Designing a small binder for an AsnC-type protein

The surface this binder covers is a helical stretch of the target, together with the strands and loops beside it. The target is an HTH AsnC-type domain-containing protein from an unclassified member of the Spirochaetota, and the binder is a 70-residue miniprotein that meets it with two helices. All structures and outcomes here are computed predictions, not laboratory measurements.

Target sequence: MKIDETDLKIIKIFCKNGRTNNNDIAAQLNISEGTVRNRVNKLLKSDLLIIKGYTNPNKIIDKQIIFLGIKIATSKELDKSAKEVSKLANVTSVSIITGRYDLIVELFIEPHNLINFLSNELTKVDSISSTESFVTLKSYNKWV

Starting binder sequence: MSIYEKLQEEVKATMQELNKIYVEVYYKAKKDLENYRKYKPILENLDKAFGKHFELLMELKKKAREAAAQ

Predicted complex (target, then binder):
């Protein structure tokens, strides 16, 4: 998808306030509300832009953010494995990364459920050779 | 059930028992900075232990598949 300067300005406005309505954007950019509506719909439909609510994980009782460092046995299965892990229950994100791990996985679960995830869910992905858990104690500027 | 599948279940049971310790220590470490410093090494060692048990589960799974294929 190709985006232009107007699309970039619309995106920046939404990144500051996701509740900004099309009329306000149109006024800020000095363009028609119809133009804004069409461009916003294009950005949302293409998945370039998503608008969602976030919660403060420090205030959610009984759940914690857990990161997993994962090594994949063969590099040829890296993208396939990342996709498989991304579909497992309670996984909020998967990233292919540089460094000592091949994937970094984010979970938002109750701490007592980590072992069930490791032993019953993560083991479904045959290419995984090892995992290391990083259970957060407190987060700053993190939203879920 | 093959021997490898039985061993997988025993490894999972061991992980669950260690997890009880982990959860208790985890909430102690969250209390304040002093408890964080005191308990963080214990949590780190338990995290490493879980990683090693996961590797054992994957090895046992592979061996179960190899045995079934023979």
């Amino acid at each position: 998808m190709k985006i232009d300067e107007t699309d970039l300005k619309i995106i920046k406005i939404f990144c500051k306030n996701g509740r900004t309505n099309n009329n306000d954007i149109a006024a800020q950019l000095n363009i028609s509300e119809g133009t804004v509506r069409n461009r916003v719909n294009k950005l949302l439909k293409s998945d370039l832009l998503i608008i969602k609510g976030y919660t403060n994980p420090n205030k959610i009782i009984d759940k914690q953010i857990i990161f997993l460092g994962i090594k994949i046995a063969t590099s040829k299965e890296l993208d396939k494995s990342a996709k498989e892990v991304s579909k497992l229950a309670n996984v909020t994100s998967v990233s292919i990364i540089t460094g000592r791990y091949d994937l970094i996985v984010e979970l938002f679960i109750e701490p007592h459920n980590l072992i069930n995830f490791l032993s019953n869910e993560l083991t479904k992905v045959d290419s995984i050779s090892s995992t290391e858990s990083f259970v957060t104690l407190k987060s700053y500027n993190k939203w879920v | 059930m093959s021997i490898y599948e039985k061993l997988q279940e025993e490894v999972k049971a061991t992980m669950q028992e260690l997890n009880k310790i982990y959860v208790e220590v985890y909430y102690k470490a969250k209390k304040d900075l002093e408890n964080y410093r005191k308990y963080k090494p214990i949590l780190e060692n338990l995290d490493k232990a879980f990683g090693k048990h996961f590797e054992l589960l994957m090895e046992l799974k592979k061996k179960a598949r190899e045995a079934a294929a023979q």

Each trial mutates the best design so far and is compared with it. Mutations are always in the binder.

1. How would binding shift if the binder took on Asn19 to Leu and Asp47 to Asn? It would probably strengthen, and both mutations are carried forward. In the first helix, Asn19 hydrogen-bonds to the backbone of the target's His112 and touches Ile115. Leucine gives up the bond but rests against both residues. In the second helix, Asn47 turns a simple contact with the target's Ser133 into a backbone hydrogen bond. A nonpolar neighbour for Ile115 and the new bond are both plausible gains, but the credit cannot be divided.

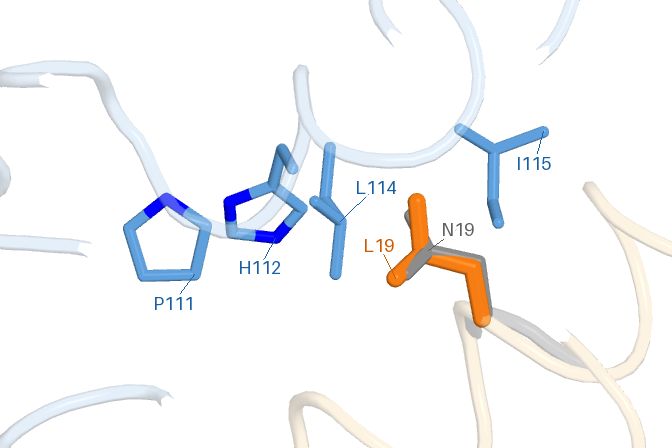
Asn19 to Leu, with the old side chain in gray, the new one in orange and the target's Pro111, His112, Leu114 and Ile115 in blue. Only one of the repeated predictions is pictured each time, with dashes for its possible hydrogen bonds; the text follows the consensus of the predictions, so the two can differ.

2. Is Tyr36 to Leu likely to hurt the interaction? No, it is predicted to help, and it is carried forward. Both side chains reach from the second helix to the target's Leu137, a loop residue. With the partner unchanged, the contacts do not explain the gain, though a compact aliphatic group may fit against that leucine more comfortably.

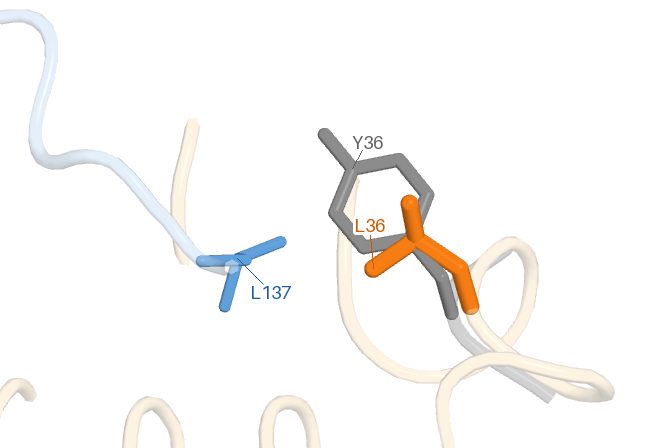
Tyr36 to Leu, beside the target's Leu137.

3. Does Glu24 to Lys give the target a stronger partner than the best design so far? No, the prediction is for an equivalent one, so Glu24 stays. Neither side chain makes lasting contact with the target, which probably explains why reversing the charge at this first-helix position matters so little.

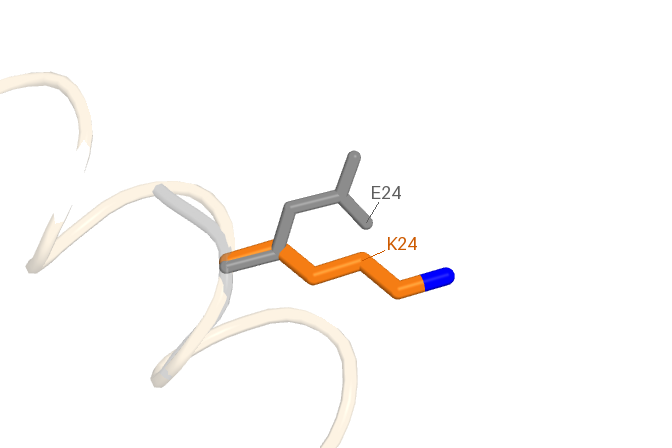
Glu24 to Lys, with no target residue near enough to draw.

4. What would Phe54 to Met do to binding? It would likely weaken it, and the mutation is dropped. From the second helix, Phe54 spans the target's helical Leu118, Leu122 and Thr123 as well as Ile128, Ser130 and Thr131 in the adjoining loop and strand. Methionine keeps only the helical side, and the binder's Leu57 also loses Thr123. A broad, rigid ring seems to fill this site better than a slender, flexible chain.

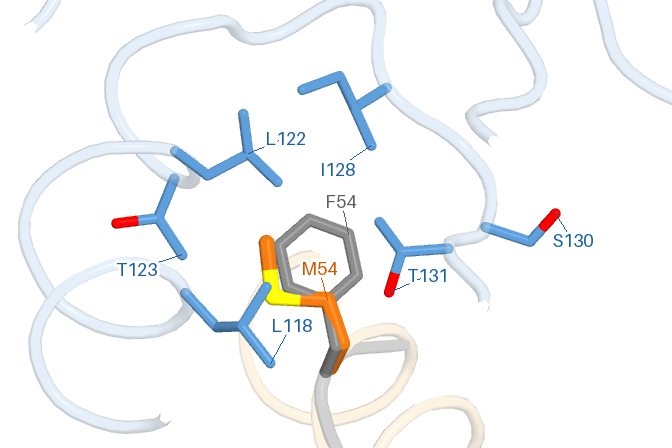
Phe54 to Met, among the target's Leu118, Leu122, Thr123, Ile128, Ser130 and Thr131.

5. Would Leu18 to Gly with Lys38 to Glu harm the interaction? No, it probably stays about the same, and the pair is not kept. Neither position engages the target, before or after. Elsewhere, the binder's Met15, Tyr27 and Ala29 pick up the target's Ser119, Ile61 and Leu137, respectively, while the binder's Lys30 loses a hydrogen bond to the Leu137 backbone. These shifts bring no net predicted benefit.

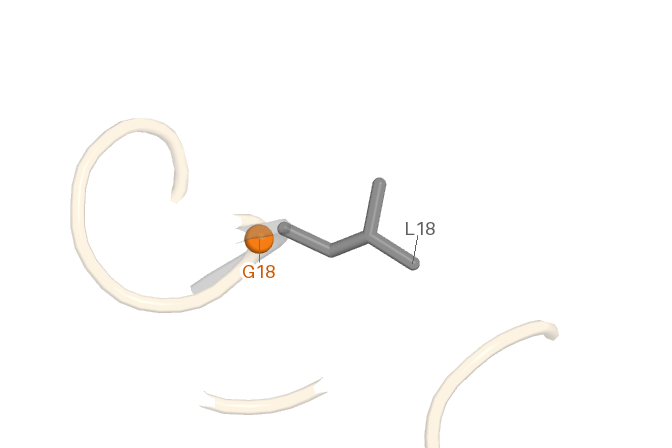
Leu18 to Gly, with no target residue within drawing range.

6. Do Val23 to Trp, Lys30 to His and Phe54 to Met make a stronger partner? No, a far weaker one is predicted, and none is kept. Beforehand, Val23 touches the target's Pro111, Lys30 hydrogen-bonds to Gln64 and the Leu137 backbone, and Phe54 fills its broad site. The mutant cannot be placed reliably on the target, so its contacts are unknown. Met54 alone does less damage in trial 4, suggesting that bulky tryptophan, shorter histidine or both add to the loss.

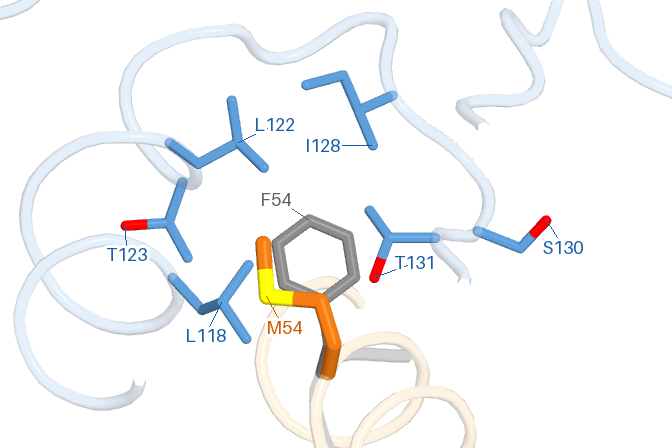
Phe54 to Met, shown with the target's Leu118, Leu122, Thr123, Ile128, Ser130 and Thr131.

7. How would binding respond to Lys12 to Arg, Val23 to Ala and Tyr26 to Asn, all in the first helix? It would likely weaken sharply, so the set is discarded. Arg12 preserves lysine's contacts with the target's Ser119 and Asn120 and adds a backbone hydrogen bond, but Ala23 no longer reaches Pro111. Tyr26 lies across the target's Gln64, Val135, Thr136 and Leu137, whereas asparagine retains just a hydrogen bond to Gln64. Losing the ring is the likeliest cause, although this trial does not isolate it.

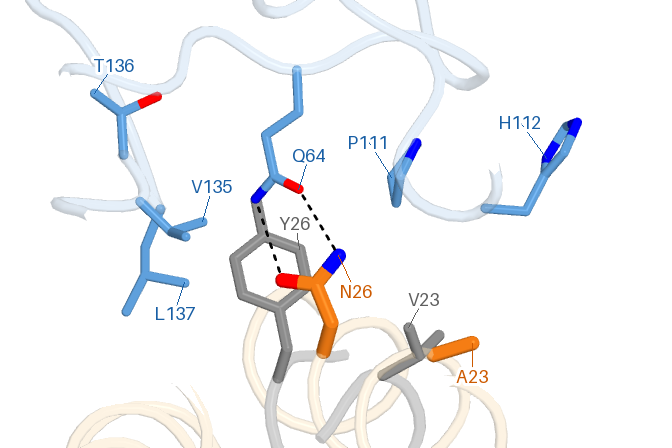
Tyr26 to Asn and Val23 to Ala, near the target's Gln64, Pro111, Val135, Thr136 and Leu137.

8. Are Leu19 to Thr and Phe50 to Glu likely to hurt the interaction? Yes, they probably hurt it badly, and both are dropped. The shorter Thr19 keeps the target's Ile115 but loses His112. In the second helix, Phe50 also leans on Ile115, while glutamate leaves it to touch Leu118 and hydrogen-bond to Ser133. That bond may be poor compensation for removing nonpolar cover and placing a charge beside a leucine.

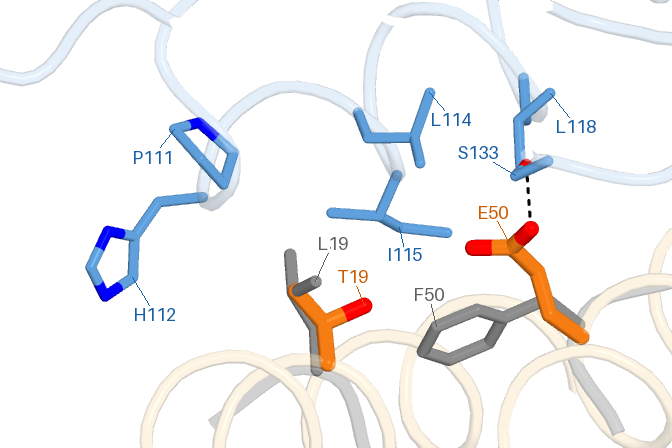
Leu19 to Thr and Phe50 to Glu, around the target's His112, Ile115, Leu118 and Ser133.

9. Does Lys6 to Arg offer the target a stronger partner? No, an equivalent one is expected, and Lys6 remains. The swap preserves the positive charge early in the first helix, where neither residue settles against the target.

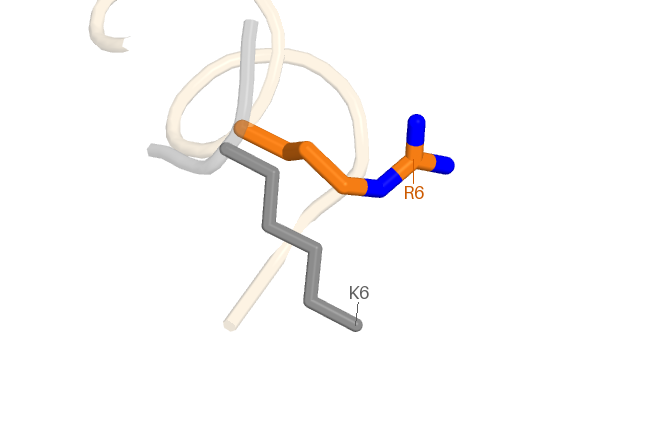
Lys6 to Arg, with no target residue close enough to show.

10. How would binding change with Leu19 to Asn, Leu57 to Met and Arg65 to Phe? It would probably weaken, so none is adopted. Asn19, the starting residue, hydrogen-bonds to the backbone of the target's Pro111 and Ile115 but loses leucine's contact with His112. In the second helix, Met57 only grazes the target's Ser119 and Thr123, which Leu57 sits against, and Phe65 forfeits the salt bridge to Asp126. Any of these losses could contribute, and new contacts from the binder's Tyr22 and Tyr27 do not appear to offset them.

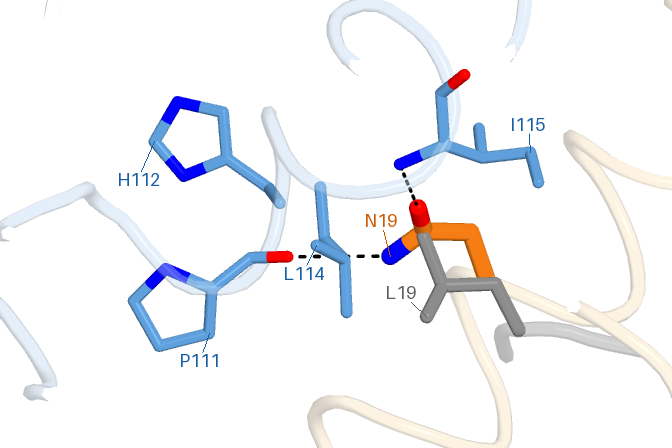
Leu19 to Asn, beside the target's Pro111, His112, Leu114 and Ile115.

11. Would Lys12 to Gly with Gln16 to Asn harm the interaction? Yes, it likely would, and the pair is set aside. Lys12 lies against the target's Ser119 and hydrogen-bonds to Asn120, while glycine loses both and merely brushes Ile115. Asn16 touches Ile115 just as glutamine does. This points toward position 12, where glycine may also loosen the helix, but the mutations are not tested separately.

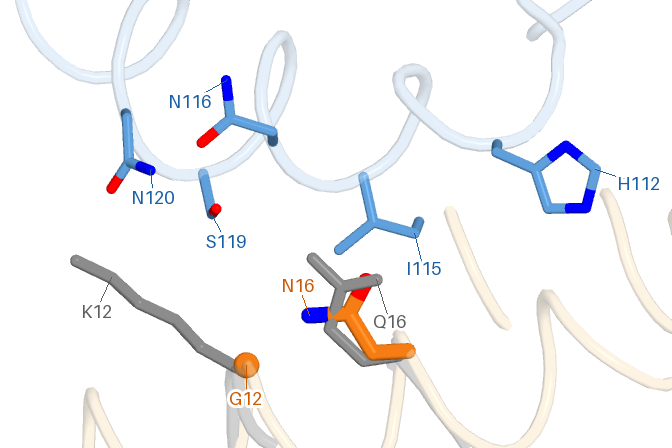
Lys12 to Gly and Gln16 to Asn, facing the target's His112, Ile115, Asn116, Ser119 and Asn120.

12. Do Lys38 to Glu, Glu44 to Asp and Leu56 to Gln give the target a stronger partner? Yes, a stronger one is predicted, and all three are carried forward. None of these second-helix positions holds a contact with the target in either form. The binder's Met15, Tyr27 and Ala29 gain the target's Ser119, Ile61 and Leu137, but they also do so in trial 5, which includes Glu38 and shows no improvement. The contacts therefore leave the result largely unexplained, and an indirect effect of the more polar, more negative surface is only a possibility.

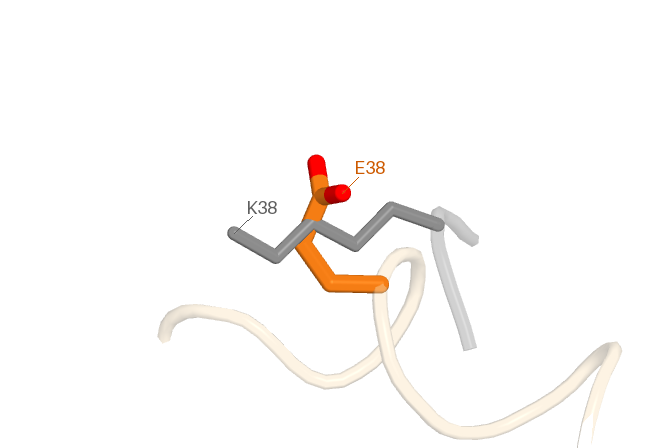
Lys38 to Glu, with no target residue near enough to appear.

13. What would Phe50 to Leu do to binding? It would likely weaken it greatly, so Phe50 stays. Leucine fails to keep the ring's contact with the target's Ile115. The binder's Tyr22 also loses the target's Gln64 and Met15 loses Ser119, though Tyr26 gains hydrogen bonds. Read alongside Glu50 in trial 8, this suggests that the position needs phenylalanine's size and shape, and that being hydrophobic is not enough.

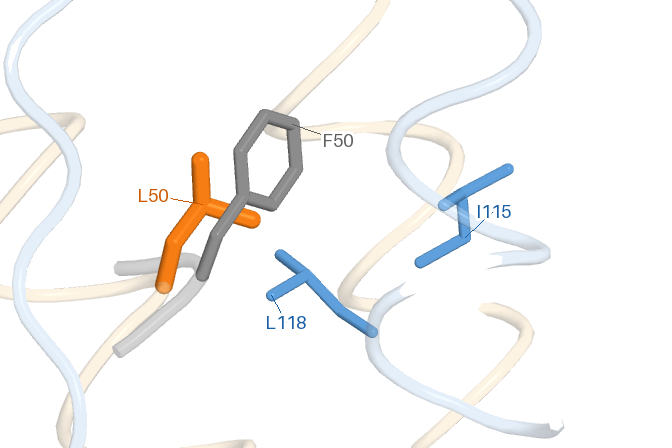
Phe50 to Leu, near the target's Ile115 and Leu118.

14. Are Gln16 to Met, Lys52 to Leu and Arg65 to Lys likely to hurt the interaction? Yes, they are predicted to, and none is retained. Met16 still touches the target's Ile115, Lys65 still forms a salt bridge with Asp126, and position 52 stays clear of the target. These unchanged contacts do not account for the decline.

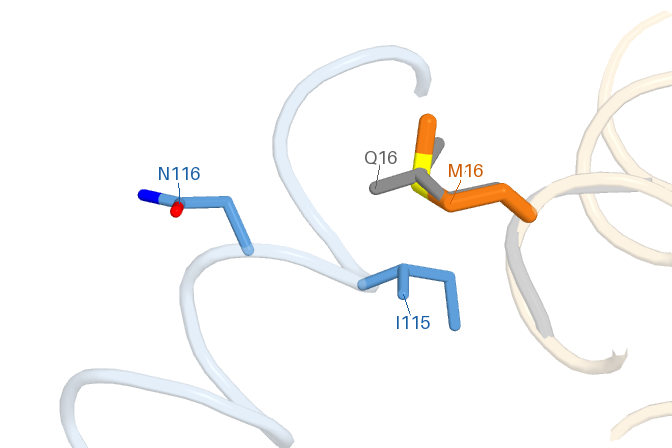
Gln16 to Met, beside the target's Ile115 and Asn116.

15. Does Glu55 to Val with Leu57 to Met make a stronger partner? No, the prediction is for a weaker one, and both are dropped. Glu55 rests on the target's Ser130, while the shorter valine only skims Ser129 and Ser130. Met57 keeps Ser119 and Thr123 this time. The binder's second helix gains contacts elsewhere, but its first loses hydrogen bonds to the target's Asn120 and Gln64, hinting at a small shift in seating. Neither mutation can be blamed alone.

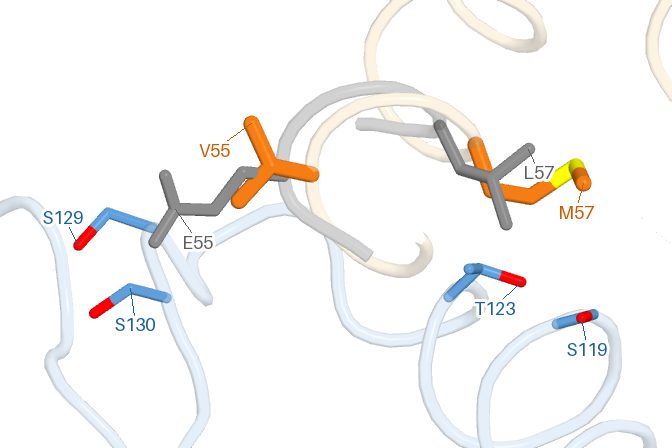
Leu57 to Met and Glu55 to Val, opposite the target's Ser119, Thr123, Ser129 and Ser130.

16. How would binding shift if the binder took on Tyr22 to Phe? It would likely weaken, so the tyrosine is kept. From the first helix, Tyr22 hydrogen-bonds to the target's Gln64 and nestles against Gln64, Leu114 and Val135. Without the hydroxyl, the ring keeps only Val135. The binder's Tyr26 takes up a bond to Gln64, but Met15, Tyr27 and Ala29 lose contacts. The hydroxyl seems to hold the ring in place.

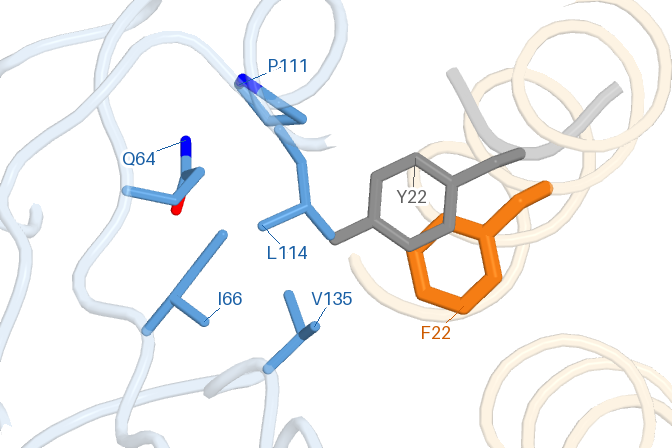
Tyr22 to Phe, among the target's Gln64, Ile66, Pro111, Leu114 and Val135.

The best design overall comes from trial 12. It carries Asn19 to Leu, Tyr36 to Leu, Lys38 to Glu, Glu44 to Asp, Asp47 to Asn and Leu56 to Gln. It is predicted to bind far better than the starting design, and its interface is modelled with confidence.

Final binder sequence: MSIYEKLQEEVKATMQELLKIYVEVYYKAKKDLENLREYKPILDNLNKAFGKHFEQLMELKKKAREAAAQ

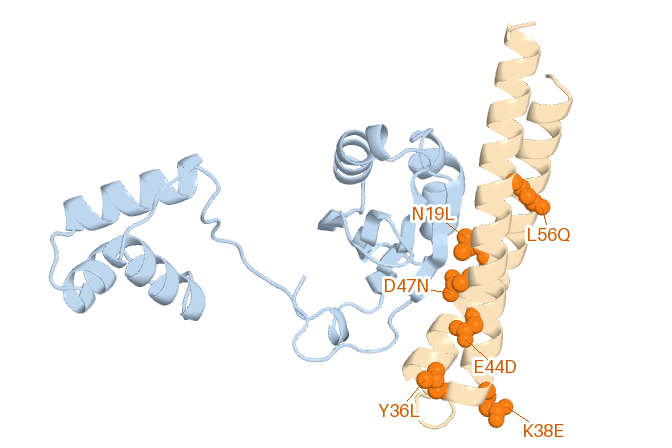
The whole final complex, with the target in pale blue, the binder in pale orange and the side chains that differ from the start as orange spheres.

The predictions favor a binder with aromatic residues at the heart of the interface. Single mutations support Phe50 against the target's Ile115, Phe54 between its helix and strand, and Tyr22 with a hydroxyl for Gln64. They also favor leucine over tyrosine at binder position 36, beside the target's Leu137.

Evidence from combined mutations is less direct. It favors Tyr26 across the target's Val135 and Leu137, Leu19 over His112 and Ile115, and Asn47 beside Ser133. At the edges, it supports a long basic residue at binder position 12 for the target's Ser119 and Asn120, Leu57 against Ser119 and Thr123, and Arg65 joining Lys61 in salt bridges to Asp126.

Binder positions 6 and 24 tolerate the swaps tried, and the polar set of Glu38, Asp44 and Gln56 is favored despite lying off the interface. The changes to avoid, by these predictions, are shrinking the central rings, removing the hydroxyl of Tyr22, and trading nonpolar cover of the target's Ile115 for polar or charged groups.